# A helical minibinder against a DUF1828 domain

A tryptophan lies on one of the target's strands, flanked by aromatic and charged side chains and bordered by loops. This is the site covered by an 87-residue, three-helix minibinder. The target is a DUF1828 domain-containing protein from Oscillatoriaceae. No affinities have been measured here: every structure and binding outcome is a prediction.

Target sequence: MVKIITDQQKIKELAESLYWIRTKEPGRFWFQGKDVYFDVFFKVENEEIVWFEFTWQGNVVTWDKNDPVLKTGVTNELNCGDRLYPASKTVNFDSSPNQELLEFVEAVVKICSIEQPIFAKALQFFN

Starting binder: NEEEKTEEEKEMDKKVREFIEKLMKEGKEIMKENGVSDDVFNRISYRVGRFADFLLDDPDLDFEEIAAFIRIYFVNKMNLAIEKARQ

In silico complex, binder last:
């Protein structure tokens, strides 16, 4: 079982490991961490975030303009077998939000927001 | 809601799938030679698929752009996994 990190120094180190993988595509932002299973994605339209996904160690927090509520869950990545391109890539969303996960993700986003404007914009989802 | 895919979108999905399968087969041998477990490889393969889905709904990306980004994504994850396996 992957335990949510609560140590503030470790949270800071995790946040500082994220770096922007620049693409020429104006509506897609991808940040990669130094943990193999750590990614943050944004889709942007008209300078507004329309979709956000923070994924860490199989834990997922998402926000979608069409259903504008933060959702928490886990991916099925440990249950897809050894297929090279698995047909089913799903998130099992929690029936009620995982508050510990939300607090962890908010803490990471706050640190990243200091120097990365897209993360500053994402803080609005945690109000 | 799930959208029905056009023939062009189906063709793009097929090309990307075939590219990923080739890339992952080559990468699997490299990772195995460097001590990365099958479980870690399978999990990275999953992540590559999620990343591909992140790109595929963008009508402005052509196949060459998508393939280039998928290669960057996979190579970065592979190198991190190999580095961890050496510790």
């Amino acid at each position: 079982m992957v335990k949510i990190i609560t140590d503030q120094q470790k949270i800071k180190e995790l946040a500082e490991s994220l770096y922007w993988i620049r693409t020429k595509e104006p509506g897609r932002f991808w940040f990669q961490g130094k943990d193999v299973y750590f990614d943050v994605f944004f889709k942007v339209e008209n300078e507004e975030i329309v979709w956000f996904e923070f994924t860490w160690q199989g834990n997922v927090v998402t926000w979608d303009k069409n259903d504008p509520v933060l959702k928490t869950g886990v991916t099925n990545e440990l249950n897809c077998g050894d297929r090279l391109y698995p047909a089913s890539k799903t998130v099992n969303f929690d029936s009620s939000p995982n508050q510990e996960l939300l607090e962890f993700v908010e803490a990471v986003v706050k640190i990243c927001s200091i120097e990365q404007p897209i993360f500053a914009k994402a803080l609005q989802f945690f109000n | 809601n799930e959208e029905e895919k056009t023939e062009e979108e189906k063709e793009m999905d097929k090309k990307v799938r075939e590219f990923i399968e080739k890339l992952m087969k080559e990468g699997k041998e490299i990772m195995k030679e460097n001590g990365v477990s099958d479980d870690v490889f399978n999990r990275i393969s999953y992540r590559v698929g999620r990343f591909a889905d992140f790109l595929l709904d963008d009508p402005d990306l052509d196949f060459e752009e998508i393939a280039a980004f998928i290669r960057i994504y996979f190579v970065n994850k592979m190198n991190l996994a190999i580095e961890k396996a050496r510790q």

That tryptophan is the target's Trp30, initially covered by binder Phe51, Ile72 and Tyr73. Binder helix 2 runs across the site, while helix 1 meets the target loop carrying Leu84 and Tyr85. Each mutant is made from the running best and compared with it, and all substitutions are in the binder.

## Gly49 to Leu

The modelled interaction gets weaker. Gly49, in helix 2, only grazes target Tyr85 and Lys89, and leucine does no more than brush Pro86 and Lys89. Binder Arg17 and Ile20 lose their hold on target Tyr85, suggesting that the bulky side chain disturbs the fit against this loop. The starting design remains the running best.

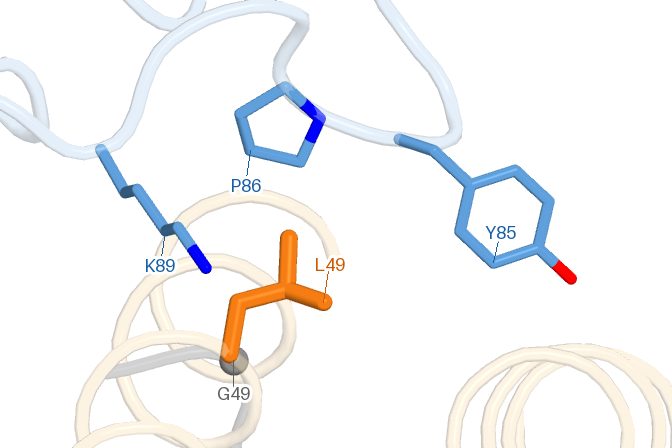
Gly49 to Leu beside target Tyr85, Pro86 and Lys89, with the old side chain gray, the new one orange and target residues blue. Throughout, dashed lines are the polar contacts of just the one model drawn; a bond that most other predictions lack is treated as absent in the text.

## Val40 to Arg, Ser45 to Asn, Tyr46 to His and Leu61 to Ala

This mutant brings a large predicted loss and is dropped. In helix 2, His46 keeps the tyrosine's hydrogen bond to target Asn76 but loses Thr75, Lys89 and the bond to the Thr90 backbone. Asn45 bonds to the target backbone at Arg83, where serine used Leu84. Ala61, in a binder loop, scarcely reaches target Glu25, and position 40 stays peripheral. The shorter reach at 46 is a plausible cause, but it is not isolated here.

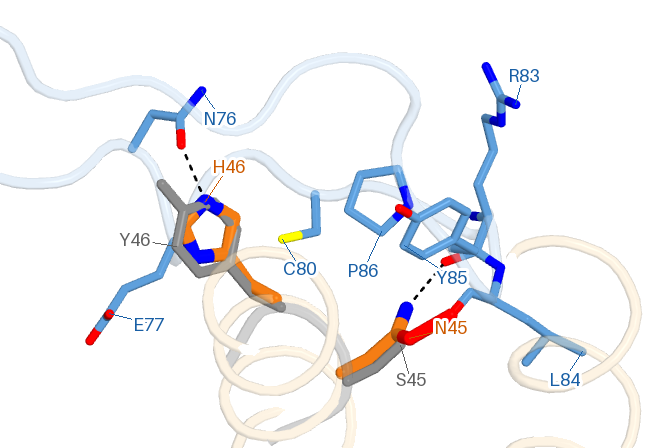
Tyr46 to His and Ser45 to Asn near target Asn76, Glu77, Cys80, Arg83 and Leu84.

## Leu56 to Phe, Asp57 to Tyr, Tyr73 to Phe and Lys77 to Glu

Predicted binding weakens, and the binder adopts a different pose. Tyr57 gives up the aspartate's salt bridges to target Arg28 and Lys43. In helix 3, Phe73 lacks the hydroxyl that bonded to target Asp39 and now lies against Ile21, Thr23 and Trp30. Glu77 loses the lysine's salt bridge to Asp39 and its backbone bonds, while position 56 remains marginal. Together these polar links may have set the original orientation. The mutant is discarded.

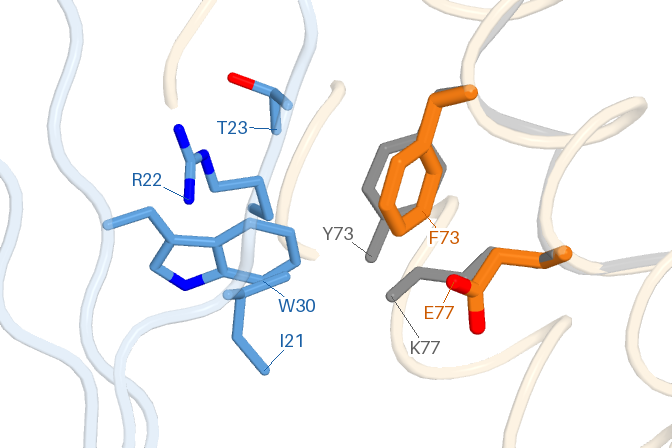
Tyr73 to Phe and Lys77 to Glu, with the old binder laid onto the new pose and target Ile21, Arg22, Thr23 and Trp30 drawn.

## Asn42 to Tyr

The result is a predicted gain. Asn42, in helix 2, touches target Gly81 and Asp82, whereas the tyrosine lies along Asp82 and Arg83. Binder Glu21 and Ser45 also settle against target Leu84. A broad ring probably covers this loop better than a small amide, enough to offset hydrogen bonds lost by binder Tyr46 and Arg47. This mutant becomes the running best.

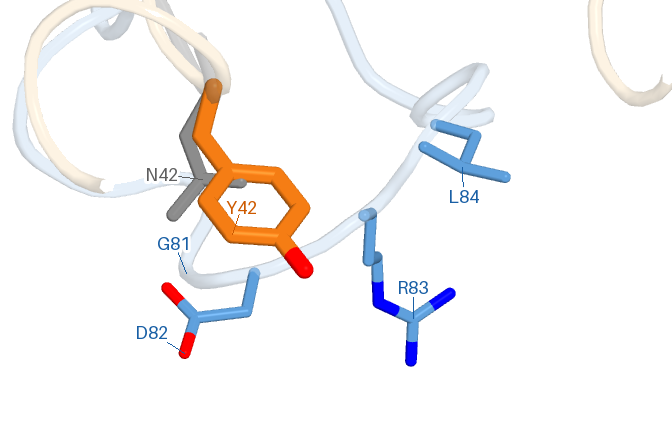
Asn42 to Tyr beside target Gly81, Asp82, Arg83 and Leu84.

## Arg17 to Lys, Tyr42 to Phe, Arg47 to Lys and Glu65 to Val

The modelled interaction is essentially unchanged. Lys17 still meets target Tyr85, and Phe42 keeps the tyrosine's contacts, hinting that the ring matters more than its hydroxyl. Lys47 retains the salt bridge to target Asp39 and touches Tyr37, but loses the bridge to Glu77. Val65 gives up a salt bridge to target Lys24. These substitutions could mask one another's effects, and none is kept.

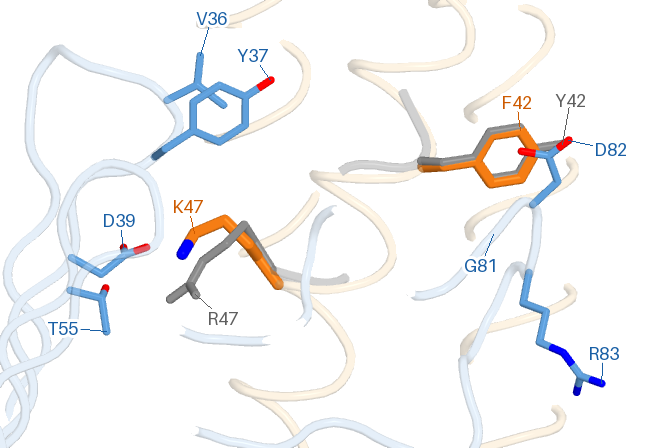
Arg47 to Lys and Tyr42 to Phe near target Tyr37, Asp39, Thr55, Asp82 and Arg83.

## Gly49 to Ala

Predicted binding holds level. The new methyl group nestles against target Tyr85, Pro86 and Lys89, but binder Asp53 loses a hydrogen bond to Tyr85 and binder Glu21 leaves Leu84. The gap apparently accommodates alanine more readily than leucine, without a net benefit. The running best keeps its glycine.

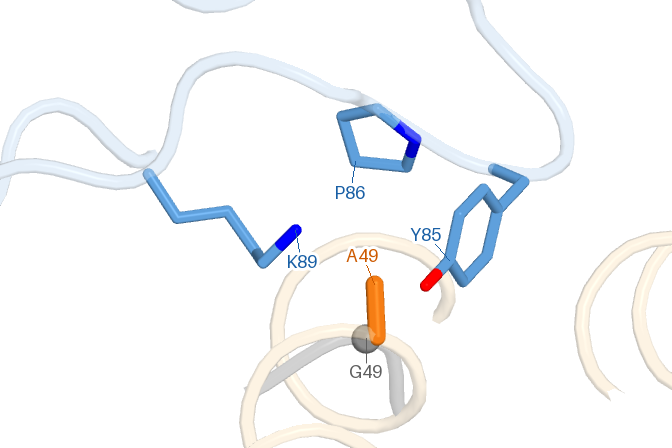
Gly49 to Ala against target Tyr85, Pro86 and Lys89.

## Glu33 to Lys

There is no appreciable predicted gain or loss. Neither side chain at this helix 1 position makes lasting contact with the target, which likely explains why reversing the charge matters so little. The substitution is not carried forward.

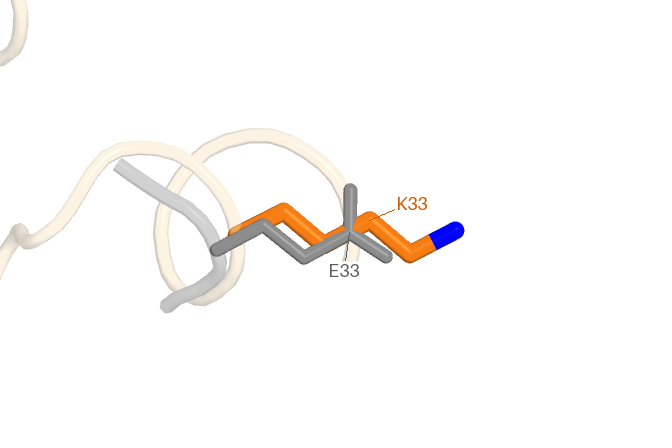
Glu33 to Lys, with no target residue close enough to be drawn.

## Ile20 to Ser

The modelled interaction gets stronger. Serine, like isoleucine, touches target Tyr85 from helix 1. Around it, binder Glu21 now reaches Tyr85, Met24 reaches Leu84, and Tyr46 regains its bond to the target's Thr90 backbone, although binder Arg43 and Ser45 lose backbone bonds. The smaller side chain may let helix 1 sit more comfortably against the loop. Ser20 joins the running best.

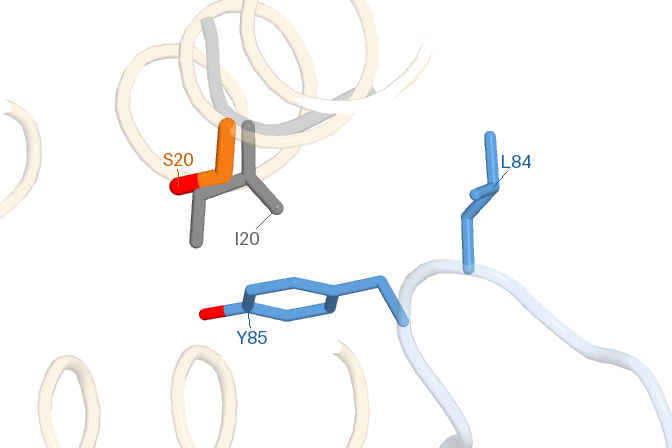
Ile20 to Ser beside target Leu84 and Tyr85.

## Phe54 to Glu

A predicted loss follows. Phe54, at the end of helix 2, lies among target Arg28, Phe41, Lys43 and Trp51, and its backbone bonds to Arg28. Glutamate forms a salt bridge with Lys43 and touches Trp30 and Phe41, but loses Arg28 and Trp51. A charge pair seems a poor exchange for a ring among aromatic and long aliphatic side chains. Phe54 stays.

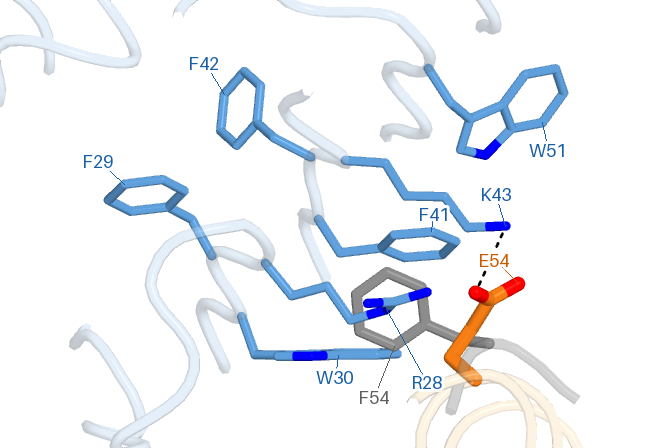
Phe54 to Glu among target Arg28, Trp30, Phe41, Lys43 and Trp51.

## Tyr46 to Asn

The modelled interaction gets much weaker. Tyrosine spans target Thr75, Asn76, Glu77, Cys80 and Lys89, with hydrogen bonds to Asn76 and the Thr90 backbone. Asparagine reaches only Cys80, and binder Arg43 loses its salt bridge to target Glu77. This lone substitution supports what the histidine mutant suggested: the cleft seems to need tyrosine's full length. It is not kept.

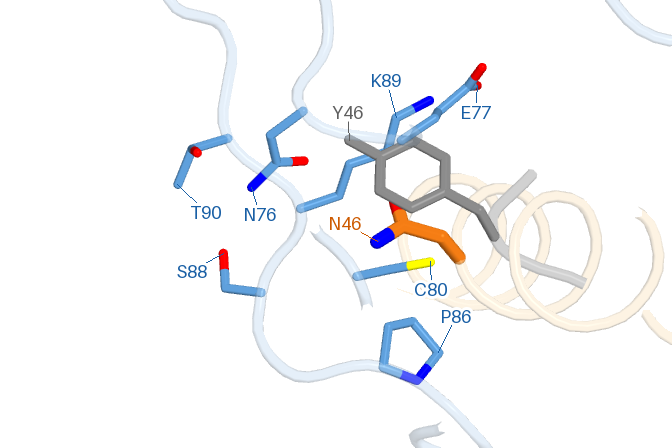
Tyr46 to Asn near target Asn76, Glu77, Cys80, Lys89 and Thr90.

## Phe54 to Leu, Asp58 to Leu, Phe69 to Asn and Asn76 to Asp

The predicted loss is large. Leu54 retains only target Phe41, while Leu58 still touches Arg28. In helix 3, Asn69 largely withdraws from target Thr23, and Asp76 loses the hydrogen bond to Gln32. Leucine's poor coverage suggests that hydrophobicity alone is insufficient at 54, though the loss cannot be assigned to any one substitution. The running best is unchanged.

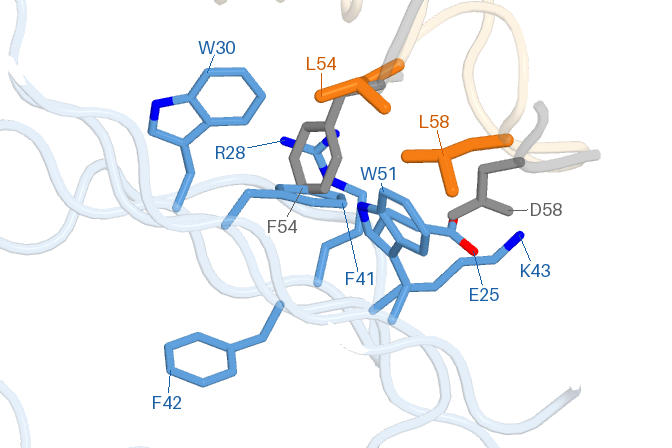
Phe54 to Leu and Asp58 to Leu near target Glu25, Arg28, Phe41, Lys43 and Trp51.

## Arg17 to Glu, Gly49 to Ala, Glu65 to Lys and Ala68 to Lys

Together these give a predicted gain. Glu17 keeps contact with target Tyr85, and Ala49 again fills the gap by Tyr85, Pro86 and Lys89. In helix 3, Lys65 forms a salt bridge with target Glu25, while Lys68 makes no lasting contact. Binder Asp60 no longer sits close to the like-charged Glu25, and Asp58 pairs with target Arg28. Better charge matching is a reasonable explanation, since Ala49 alone was neutral earlier, but no substitution can claim the gain individually. All four enter the running best.

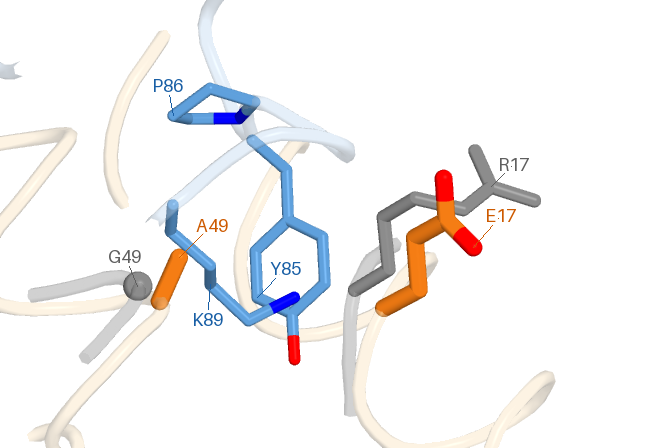
Gly49 to Ala and Arg17 to Glu beside target Tyr85, Pro86 and Lys89.

## Phe69 to Tyr

The modelled interaction stays about the same. The ring still rests on target Thr23 and Glu25, and its new hydroxyl bonds to Glu25. Binder Asp58 loses its salt bridge to target Arg28, which may cancel any benefit. Phe69 is retained.

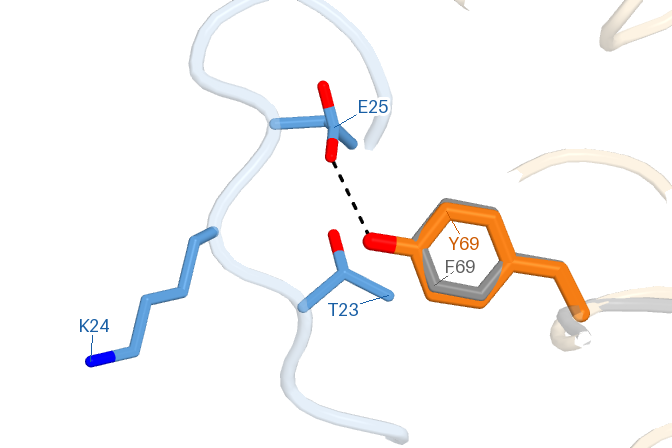
Phe69 to Tyr beside target Thr23, Lys24 and Glu25.

## Met24 to Trp

This substitution weakens the modelled interaction. Methionine in helix 1 lies against target Leu84 and Tyr85, whereas tryptophan finds no stable contact. Binder Ser45 and Ala52 also lose their contacts with that loop. The rigid indole is probably too bulky for a space that flexible methionine fits, and Met24 stays.

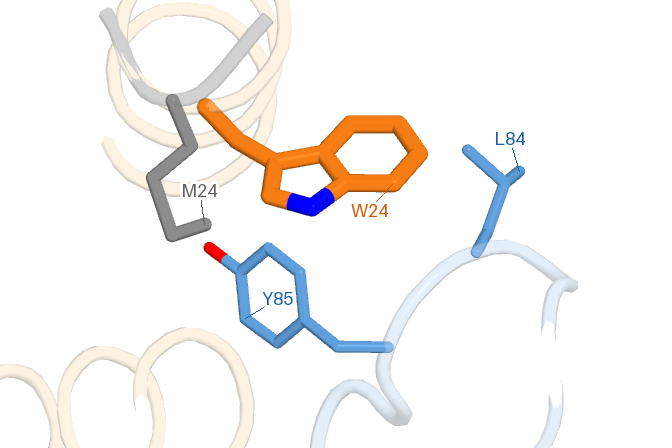
Met24 to Trp near target Leu84 and Tyr85.

## Ser20 to Ile, Met24 to Leu, Lys65 to Gln and Phe69 to Tyr

The outcome is a predicted loss. Ile20 still touches target Tyr85, but Leu24 keeps only Leu84, and binder Glu21 and Ser45 lose their contacts with the loop. Gln65 replaces the salt bridge to target Glu25 with a hydrogen bond, and Tyr69 meets only Thr23. The result agrees with the earlier preference for serine at 20, although the other substitutions may contribute. None is adopted.

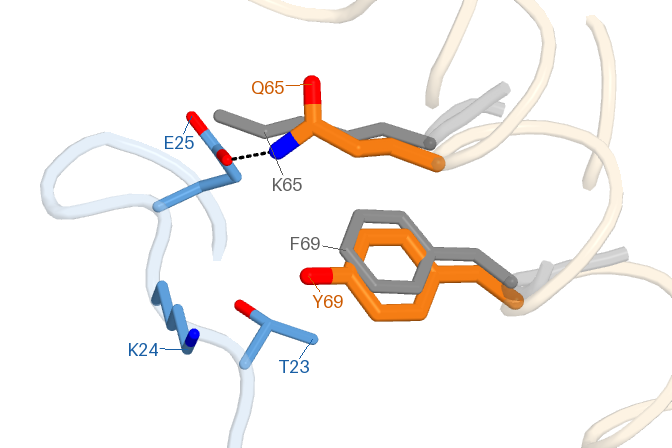
Phe69 to Tyr and Lys65 to Gln near target Thr23, Lys24 and Glu25.

## Phe54 to Gln

Once more the modelled interaction gets weaker. Glutamine touches target Trp51 and bonds to Glu53, but abandons Arg28, Trp30, Phe41, Phe42 and Lys43. Binder Asp57 loses its salt bridges too, and Phe51 leaves target Trp30. With charged, aliphatic and neutral polar replacements all covering less, the ring appears to seat this end of the helix. Phe54 is kept.

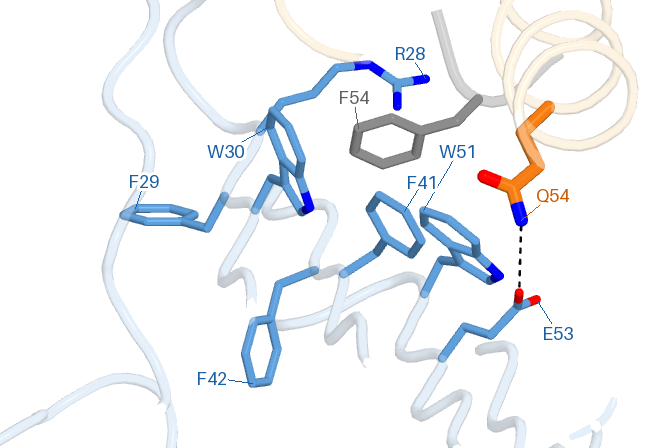
Phe54 to Gln among target Arg28, Trp30, Phe41, Trp51 and Glu53.

## The overall best design

The best design carries Arg17 to Glu, Ile20 to Ser, Asn42 to Tyr, Gly49 to Ala, Glu65 to Lys and Ala68 to Lys. It shows a large predicted gain over the start, with a confidently modelled interface.

Final binder: NEEEKTEEEKEMDKKVEEFSEKLMKEGKEIMKENGVSDDVFYRISYRVARFADFLLDDPDLDFEKIAKFIRIYFVNKMNLAIEKARQ

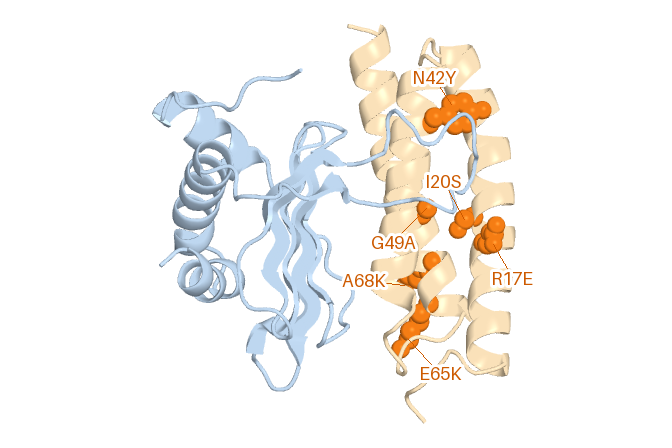
The final complex, with the target pale blue, the binder pale orange and side chains that differ from the start as orange spheres.

## What this target wants

The predictions favor aromatic anchors on binder helix 2: tyrosine at 46 for the cleft between target Asn76 and Lys89, and phenylalanine at 54 for the patch around Phe41 and Trp51. Binder Phe51, Ile72 and Tyr73 cover target Trp30, though none was tested alone.

Along the target loop from Asp82 to Pro86, the modelled preference is for an aromatic ring at binder position 42, serine at 20, flexible methionine at 24, and glycine or alanine at 49.

The favored design also matches charges. Binder Asp57 and Asp58 meet target Arg28, Asp57 meets Lys43, and Asp53 meets Lys89. Binder Arg43 and Arg47 pair with target Glu77, Arg50 with Glu53, Lys65 with Glu25, and Lys77 with Asp39. Evidence for these pairs comes from the models and combined substitutions, so their individual worth is uncertain.

The predictions argue against shrinking the anchors at 46 and 54, crowding the Tyr85 loop from 24 or 49, and removing the polar links at 57, 73 and 77 together.